Researcher: The target is a bacterial phospholipase, possibly just one domain of it: MKQFFQKGSKPNQLVVAFHGTGGNEYQLLTTIATLYPEASVLSYLGTEGVGEQRRFFAPLVNGALSRANFDERVTAFLEEVWQPQKLYDEVIFIGYSNGANFILGLLEKNPTIANTVILLHPSNLGYQYVSGEFATKVIVTTGAQDELSIPGQVLSLANQLKKHFPVDFLLVDGGHGLSEEEVTKIKEVL

The starting design is an 88-residue minibinder: METYDVDDLTPEEKRERLREARRVLAGRIPEIPNFERIEDEILEEALERARERFGRLNLAAAYQLLRDGQSPEFIRAFARELRAVLRR

The predicted pose of the binder on its target:
Amino acid sequence: MKQFFQKGSKPNQLVVAFHGTGGNEYQLLTTIATLYPEASVLSYLGTEGVGEQRRFFAPLVNGALSRANFDERVTAFLEEVWQPQKLYDEVIFIGYSNGANFILGLLEKNPTIANTVILLHPSNLGYQYVSGEFATKVIVTTGAQDELSIPGQVLSLANQLKKHFPVDFLLVDGGHGLSEEEVTKIKEVL
Amino acid sequence: METYDVDDLTPEEKRERLREARRVLAGRIPEIPNFERIEDEILEEALERARERFGRLNLAAAYQLLRDGQSPEFIRAFARELRAVLRR
Repeated sequence: MKQFFQKGSKPNQLVVAFHGTGGNEYQLLTTIATLYPEASVLSYLGTEGVGEQRRFFAPLVNGALSRANFDERVTAFLEEVWQPQKLYDEVIFIGYSNGANFILGLLEKNPTIANTVILLHPSNLGYQYVSGEFATKVIVTTGAQDELSIPGQVLSLANQLKKHFPVDFLLVDGGHGLSEEEVTKIKEVL
Repeated sequence: METYDVDDLTPEEKRERLREARRVLAGRIPEIPNFERIEDEILEEALERARERFGRLNLAAAYQLLRDGQSPEFIRAFARELRAVLRR
């Protein structure tokens, strides 16, 4: 899996990024620079599809997740791509849309993969989490007019996550796109 | 993890990325008329100023963000800095 890496000035902090459909390893860099200006950044390029269809796992089929493909992509990342980050005291995962949904799959398999997980406009695709409670902090954002990821379904996802993680659910004005309001609200709960 | 440093762009690589950025951003920066005709040196200064606003983003990443248009926030910062450079 192709990746972008930039060393930051804060030696113990790493942000790991996962772009949305049609994005690339650069898509979240300005958001990360605003939230974690001193962190090292490791940003992945999805391997499913090309161009405007690029993502981390196969498209939904009739609105449903292809669990076989999804689990295969998640397992391949965890076993073949993700290396233990022993050099960092603080690891943050951030994902947008498709990338946020991919992180949710990573959490299904490894609920302590990061110290903080930031999920920008995720979808509730029927995730099932390992029993127990974990210290991993989760931040979930959604747009009030989001027609791709319905806010009520994202709230249901956040409530499911609250059974296992400390969760902040942040509703912003707008649709599926990233906004300055949501970045501001995320900073308030970090 | 080993540092991945792409700041070693050749002059030819920089010129090609700026040429592509002009094509992609044509008509998308209305506050800068004739954007596609602005000299490389001026664009590079504006780009350097813009990337510094974001924790000194890697230089190759800044060229890529400019070319791809994946960050409206970065494009707005670039346009602001470009306008400032042009007014001198």

Which site are we discussing?

Modeller: It spans the target's strand from K2 to Q6, the loop and helix from G22 to T34, and a patch around E180. All structures and effects here come from computation, with none measured experimentally. The starting binder has no reliable placement on the target, so its contacts are unknown.

Researcher: Take V6→L/G55→A/E73→L, in two binder loops and the fourth helix. My colleague thinks it binds more poorly. Is that true?

Modeller: No, predicted binding is comparable, and the placement stays uncertain. The start remains the working design.

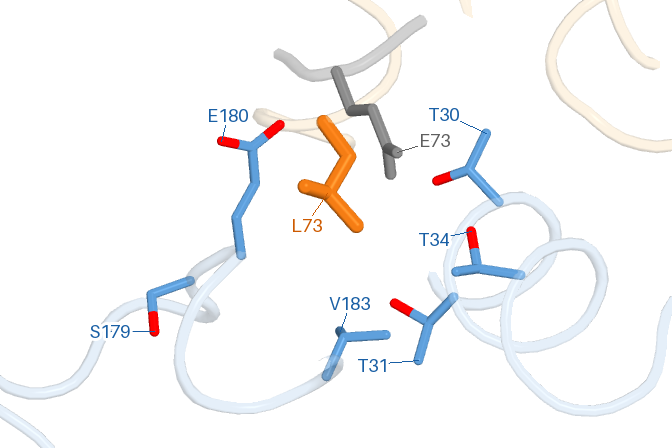
E73→L with target T30, S179 and E180; in close-ups, old side chains are gray, new ones orange and target residues blue. Each close-up shows one of several predicted models, with close polar atoms joined by dashes; a bond that most other predictions lack is treated as absent in the text.

Researcher: Would Q64→Y/Q70→E/S71→V, in the third helix and following loop, make the binder better?

Modeller: Probably not; it looks worse in the prediction. The loop gains a charge and loses a hydroxyl, but no dependable contacts tie either to the result.

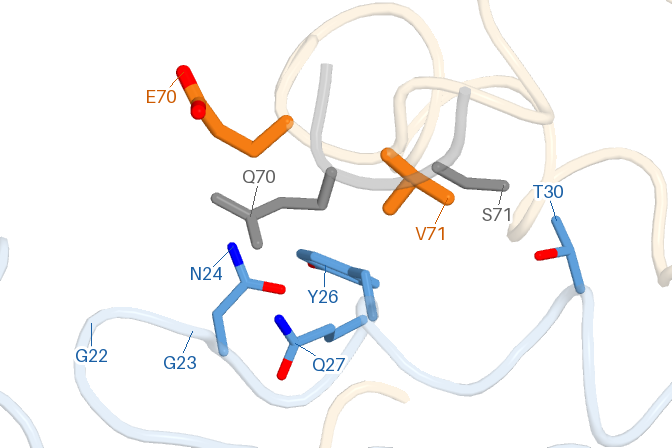
S71→V and Q70→E with target G22, N24, Q27 and T30.

Researcher: Is binding diminished by A61→Y/D68→T/F74→K, in the third and fourth helices?

Modeller: Yes, predicted binding is diminished. Bulk and charge shift together, and without a settled pose I cannot say which matters.

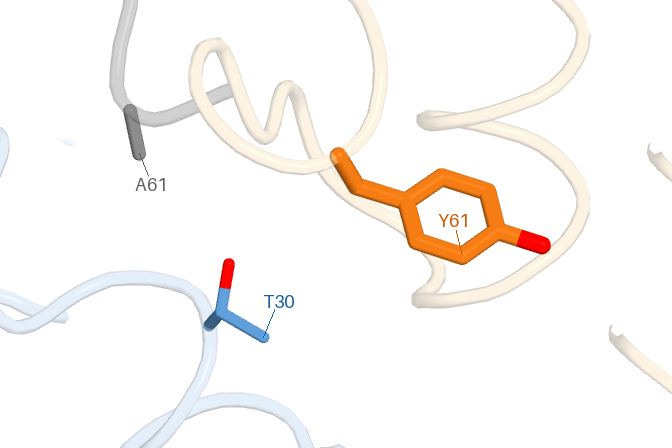
A61→Y with target T30, the old binder overlaid on the new pose.

Researcher: Does L57→T/Q64→M/L65→Q, in the third helix and preceding loop, leave binding intact?

Modeller: No, it impairs modelled binding. Making two leucines polar could cost hydrophobic packing, though that is conjecture.

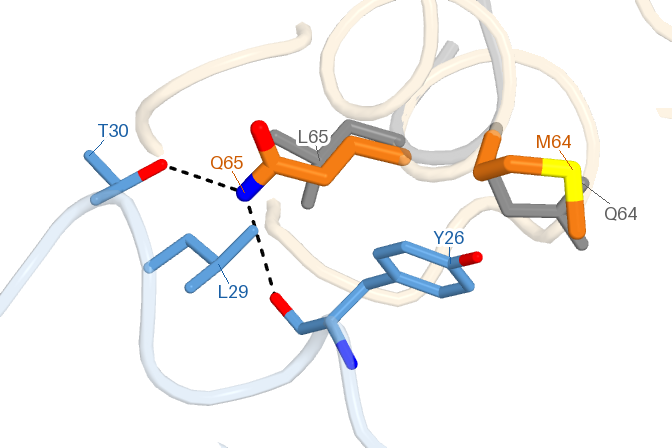
L65→Q and Q64→M with target Y26, L29 and T30.

Researcher: Rate Y4→D/F54→Y/N58→E, in the binder's strand and that same loop, as positive, negative or null for affinity.

Modeller: Negative, the prediction suggests. It adds two acidic groups, but what they face is unresolved.

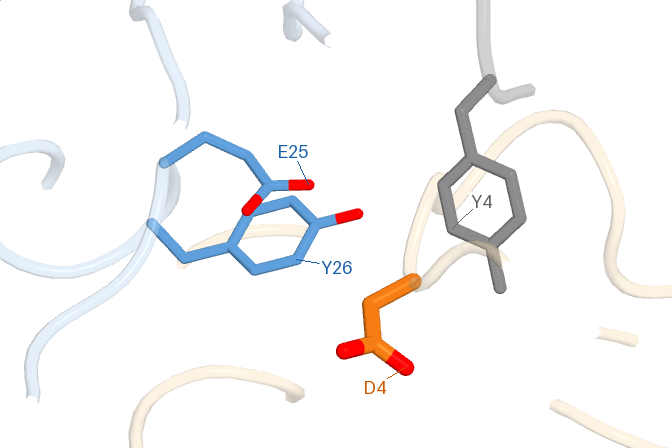
Y4→D with target E25 and Y26, the old binder overlaid on the new pose.

Researcher: My colleague expects poorer binding from Y4→W/N58→H/Q64→W, spanning strand, loop and third helix. Do you agree?

Modeller: Yes, the prediction sides with your colleague. Large rings offer more surface to bury, yet these yield no clear binding position.

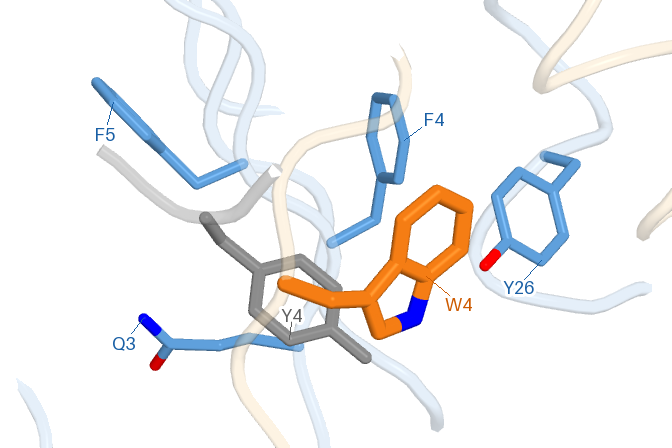
Y4→W with target Q3, F4, F5 and Y26.

Researcher: Would Q70→R/E73→N/F74→Y, around the start of the fourth helix, improve the binder?

Modeller: Probably not; it is computed to be worse. That stretch becomes more positive, but no trustworthy contacts explain the decline.

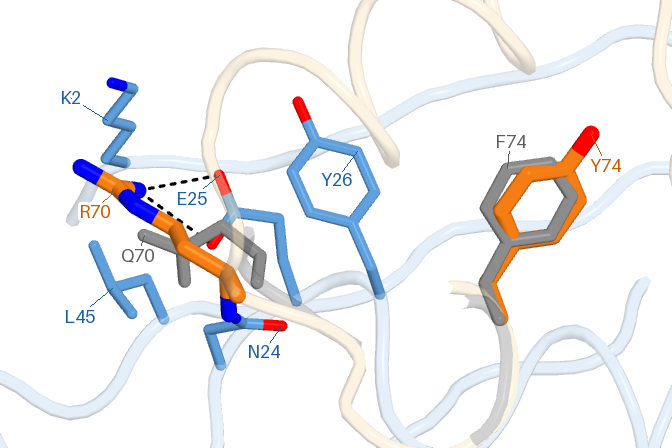
Q70→R and F74→Y with target N24, E25 and Y26, the old binder overlaid on the new pose.

Researcher: Is binding diminished with E2→I/Y4→F/R56→N, two strand changes and one in a loop?

Modeller: No, it is predicted to be about the same, and the binder still lacks a definite position.

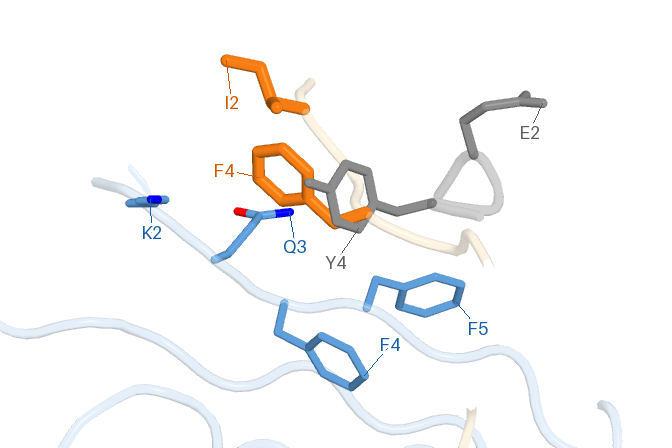
Y4→F and E2→I with target K2, Q3, F4 and F5.

Researcher: Does Y4→F/F54→M/R56→M, pairing that strand phenylalanine with two loop methionines, leave binding intact?

Modeller: No, predicted binding is impaired. The previous variant also has F4 in its strand, which casts suspicion on the methionines without isolating them.

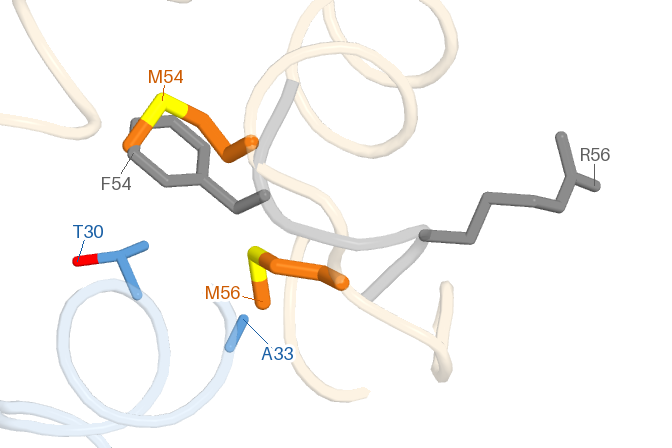
R56→M and F54→M with target T30 and A33, the old binder overlaid on the new pose.

Researcher: How do you rate T3→F/G55→E/Q64→I, in strand, loop and third helix, for affinity?

Modeller: Most likely negative, as modelled. Losing glycine may restrict the loop, but the pose is too uncertain to tell.

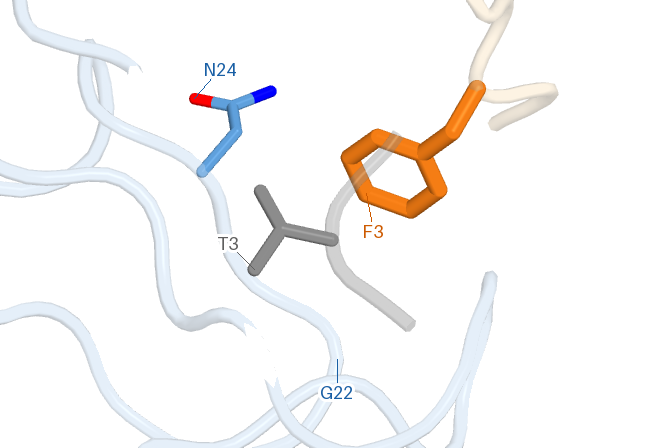
T3→F with target G22 and N24, the old binder overlaid on the new pose.

Researcher: R56→G/N58→R/L65→I alters that loop and the third helix, still on the starting design. Is my colleague right that it binds more poorly?

Modeller: No, it is predicted to bind far more strongly, now in a well-defined pose, and becomes the working design. R58 rests against target Q6. G56 grazes target Q6, A33 and P37, while I65 brushes target Y26, L29 and T30. Glycine may let the loop fit closely while arginine's long chain supplies packing, but no single change can take the credit.

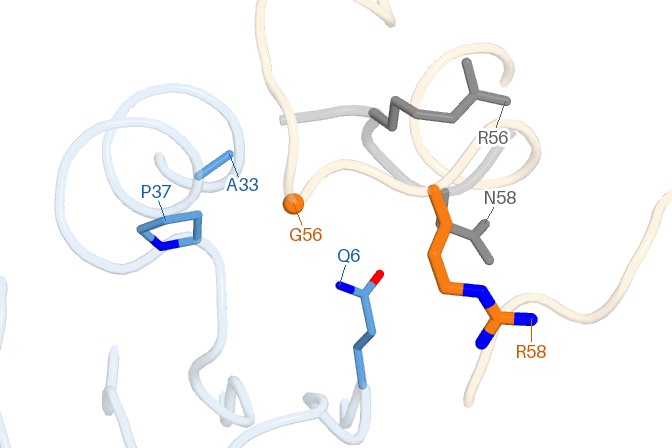
R56→G and N58→R with target Q6, A33 and P37, the old binder overlaid on the new pose.

Researcher: Would T3→F/A61→R/E73→D make this binder better?

Modeller: T3 lies against target Q3 and hydrogen-bonds to it; A61 skims target Q6 and L29, and E73 skims target T30 and T31. So would it help? Probably not: the prediction is far worse, and the defined pose disappears. Phenylalanine cannot replace threonine's hydroxyl, and arginine may crowd the space alanine occupies.

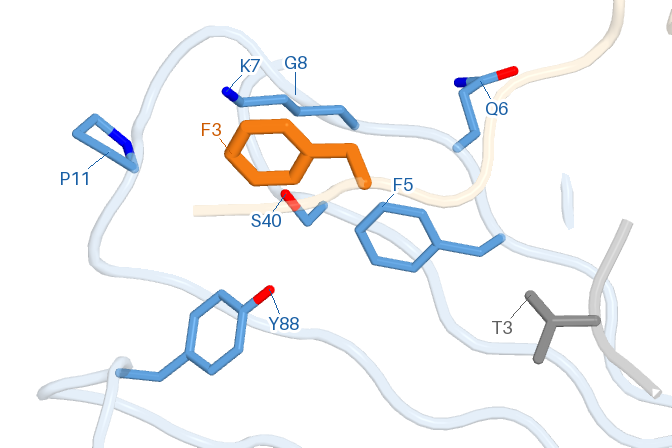
T3→F with target F5, Q6 and K7, the variant overlaid on the earlier pose.

Researcher: Is binding diminished in T3→R/F54→A/Q70→H?

Modeller: Besides T3's bond to target Q3, this involves F54, which leans on target T30, and Q70, which bonds to the target's G22 backbone and lies against G23 and N24. Yes, predicted binding is greatly diminished, with no reliable placement left. Disturbing three separate contact points at once is the likely cause.

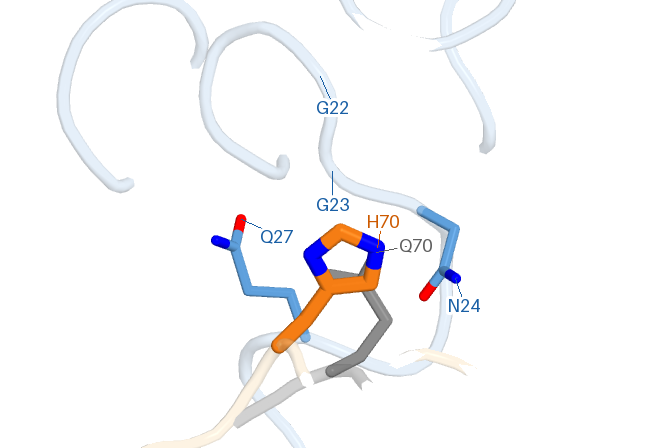
Q70→H with target G22, G23, N24 and Q27.

Researcher: Does D5→S/G56→R/R58→N, all in loops, leave binding intact?

Modeller: D5 lightly touches target F4, F5 and Q6, while G56 and R58 both meet target Q6. No, modelled binding suffers. S5 has no steady contact, R56 grazes Q6, and N58 makes a backbone hydrogen bond to it. I65 gains packing against target T30 and binder R76 a salt bridge to target E180, but Q70 loses its packing against target G23 and N24. A pose survives with positions 56 and 58 reverted, hinting that I65 helps establish it.

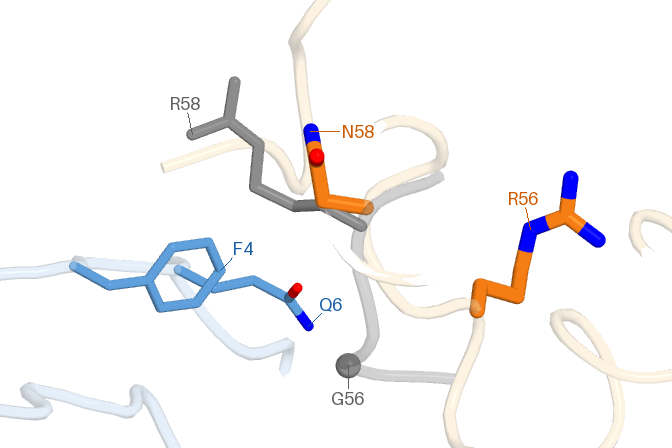
G56→R and R58→N with target F4 and Q6, the old binder overlaid on the new pose.

Researcher: Rate I38→V/L47→V/E73→L as positive, negative or null for affinity.

Modeller: I38, in a loop, and L47, in the second helix, have no steady target contact; E73 only skims target T30 and T31. The prediction is positive, and this becomes the working design. The valines stay off the interface, while L73 settles against target S179 and E180. Binder Q64 gains a hydrogen bond to target Y26, and binder R80 a salt bridge to E180.

Replacing an acid near E180 plausibly removes repulsion and adds packing. However, the valines may act indirectly, and the earlier variant containing E73→L shows no gain, so context seems to matter.

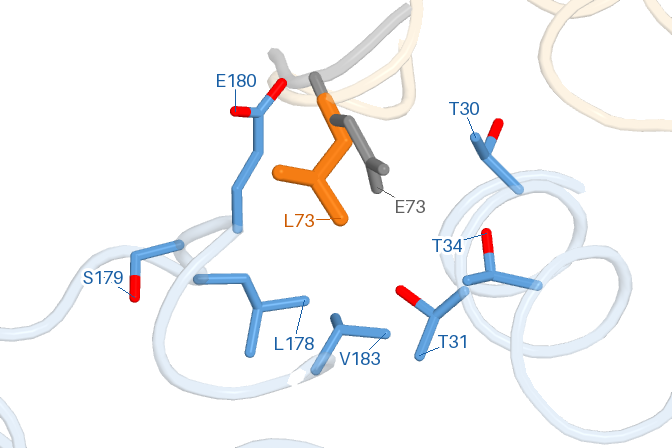
E73→L with target T30, T31, S179 and E180.

Researcher: My colleague thinks D5→V/G56→M/F74→Q binds more poorly than that. Your opinion?

Modeller: D5 now rests on target F5, G56 grazes target Q6, A33 and P37, and F74 covers target T30. Your colleague is right: predicted binding is far poorer, and the pose becomes uncertain. Losing the ring over T30 or filling the space beside glycine could each contribute, as could the valine.

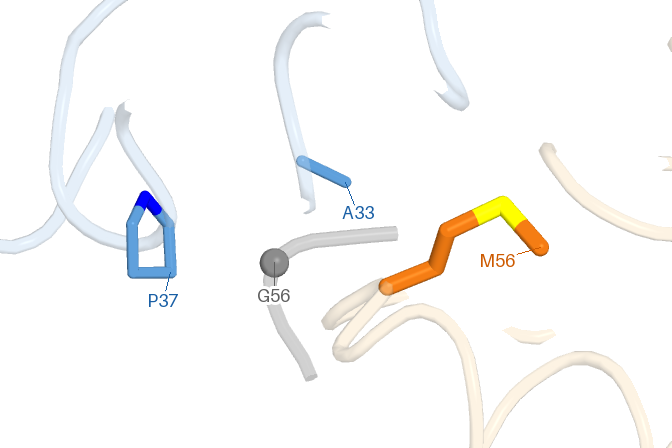
G56→M with target A33 and P37, the variant overlaid on the earlier pose.

Researcher: Would V6→W/R58→K/R80→M make the binder better?

Modeller: V6 sits against target F4. R58 meets target Q6 and bonds to the K7 backbone, and R80, in the fourth helix, pairs with target E180. Probably not; the variant looks worse in the prediction. W6 and K58 keep the packing, but the K7 bond and salt bridge go, as does binder E2's packing against target K2. Those polar losses are plausible causes: lysine lacks arginine's forked hydrogen-bonding tip, and methionine has no charge.

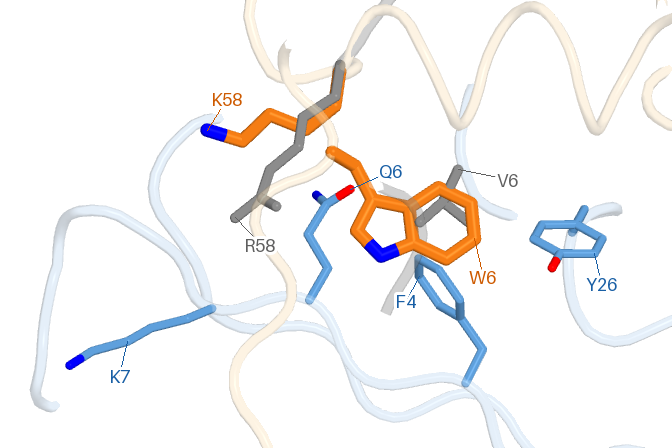
R58→K and V6→W with target F4, Q6, K7 and Y26.

Researcher: Is binding diminished with V6→L/D68→T/F74→Y?

Modeller: V6 contacts target F4, D68 hydrogen-bonds to target N24, and F74 covers target T30. No, predicted binding is enhanced, and these changes are kept. All three contacts persist, and both L6 and T68 now also press against target Y26. Binder Q70 gains a bond to target Q27, although E2 loses its packing against target K2.

Enclosing Y26 probably helps: leucine reaches farther than valine, and threonine offers a methyl group alongside its hydroxyl. Each change also appears in an earlier variant that brings no gain, so their value may depend on one another or on an established pose.

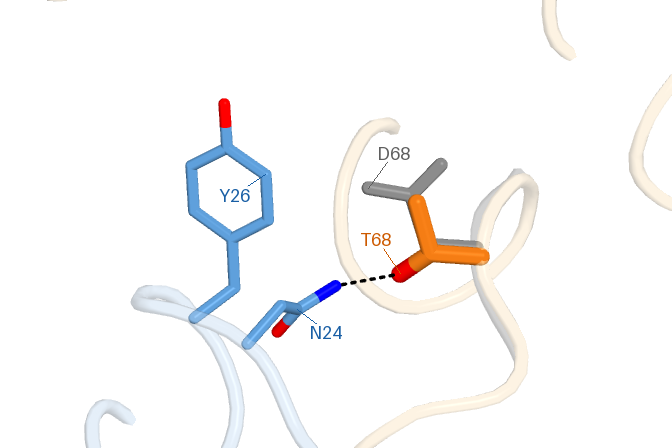
D68→T with target N24 and Y26.

Researcher: Which design is best overall?

Modeller: The one carrying V6→L/I38→V/L47→V/R56→G/N58→R/L65→I/D68→T/E73→L/F74→Y, with a confidently modelled interface and far better predicted binding than the start: METYDLDDLTPEEKRERLREARRVLAGRIPEIPNFERVEDEILEEAVERARERFGGLRLAAAYQILRTGQSPLYIRAFARELRAVLRR

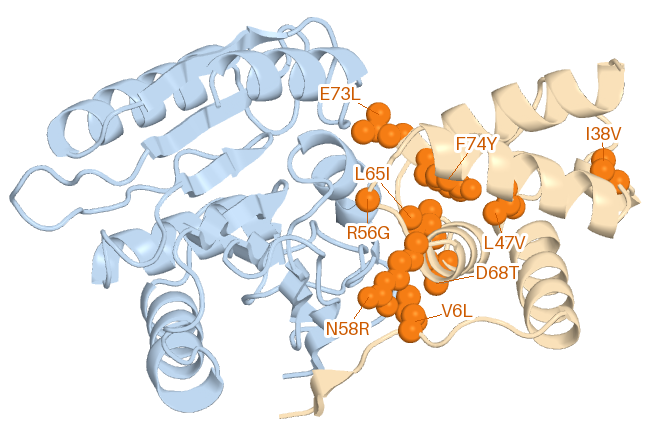
The final complex, with the target pale blue, the binder pale orange and side chains differing from the start as orange spheres.

Researcher: What does this target want from a binder?

Modeller: The predictions favor a binder strand pairing its backbone with target Q3 and F5, with T3's hydroxyl reaching Q3 and Y4 bonding to target E25 and Y26. Around Y26, they favor the binder's hydrophobic L6, small polar T68 and hydrogen-bonding Q64. Binder Q70 supplies an amide for target G22 and Q27, while rings at binder positions 54 and 74 cover target T30. Binder R58 reaches the target's K7 backbone, and nonpolar L73 with positive R80 suits target E180.

They argue against bulky replacements at binder positions 3 and 56, removing the rings over T30, and giving up the polar contacts of R58, Q70 or R80. Since the changes all come in groups, each of these preferences remains an inference.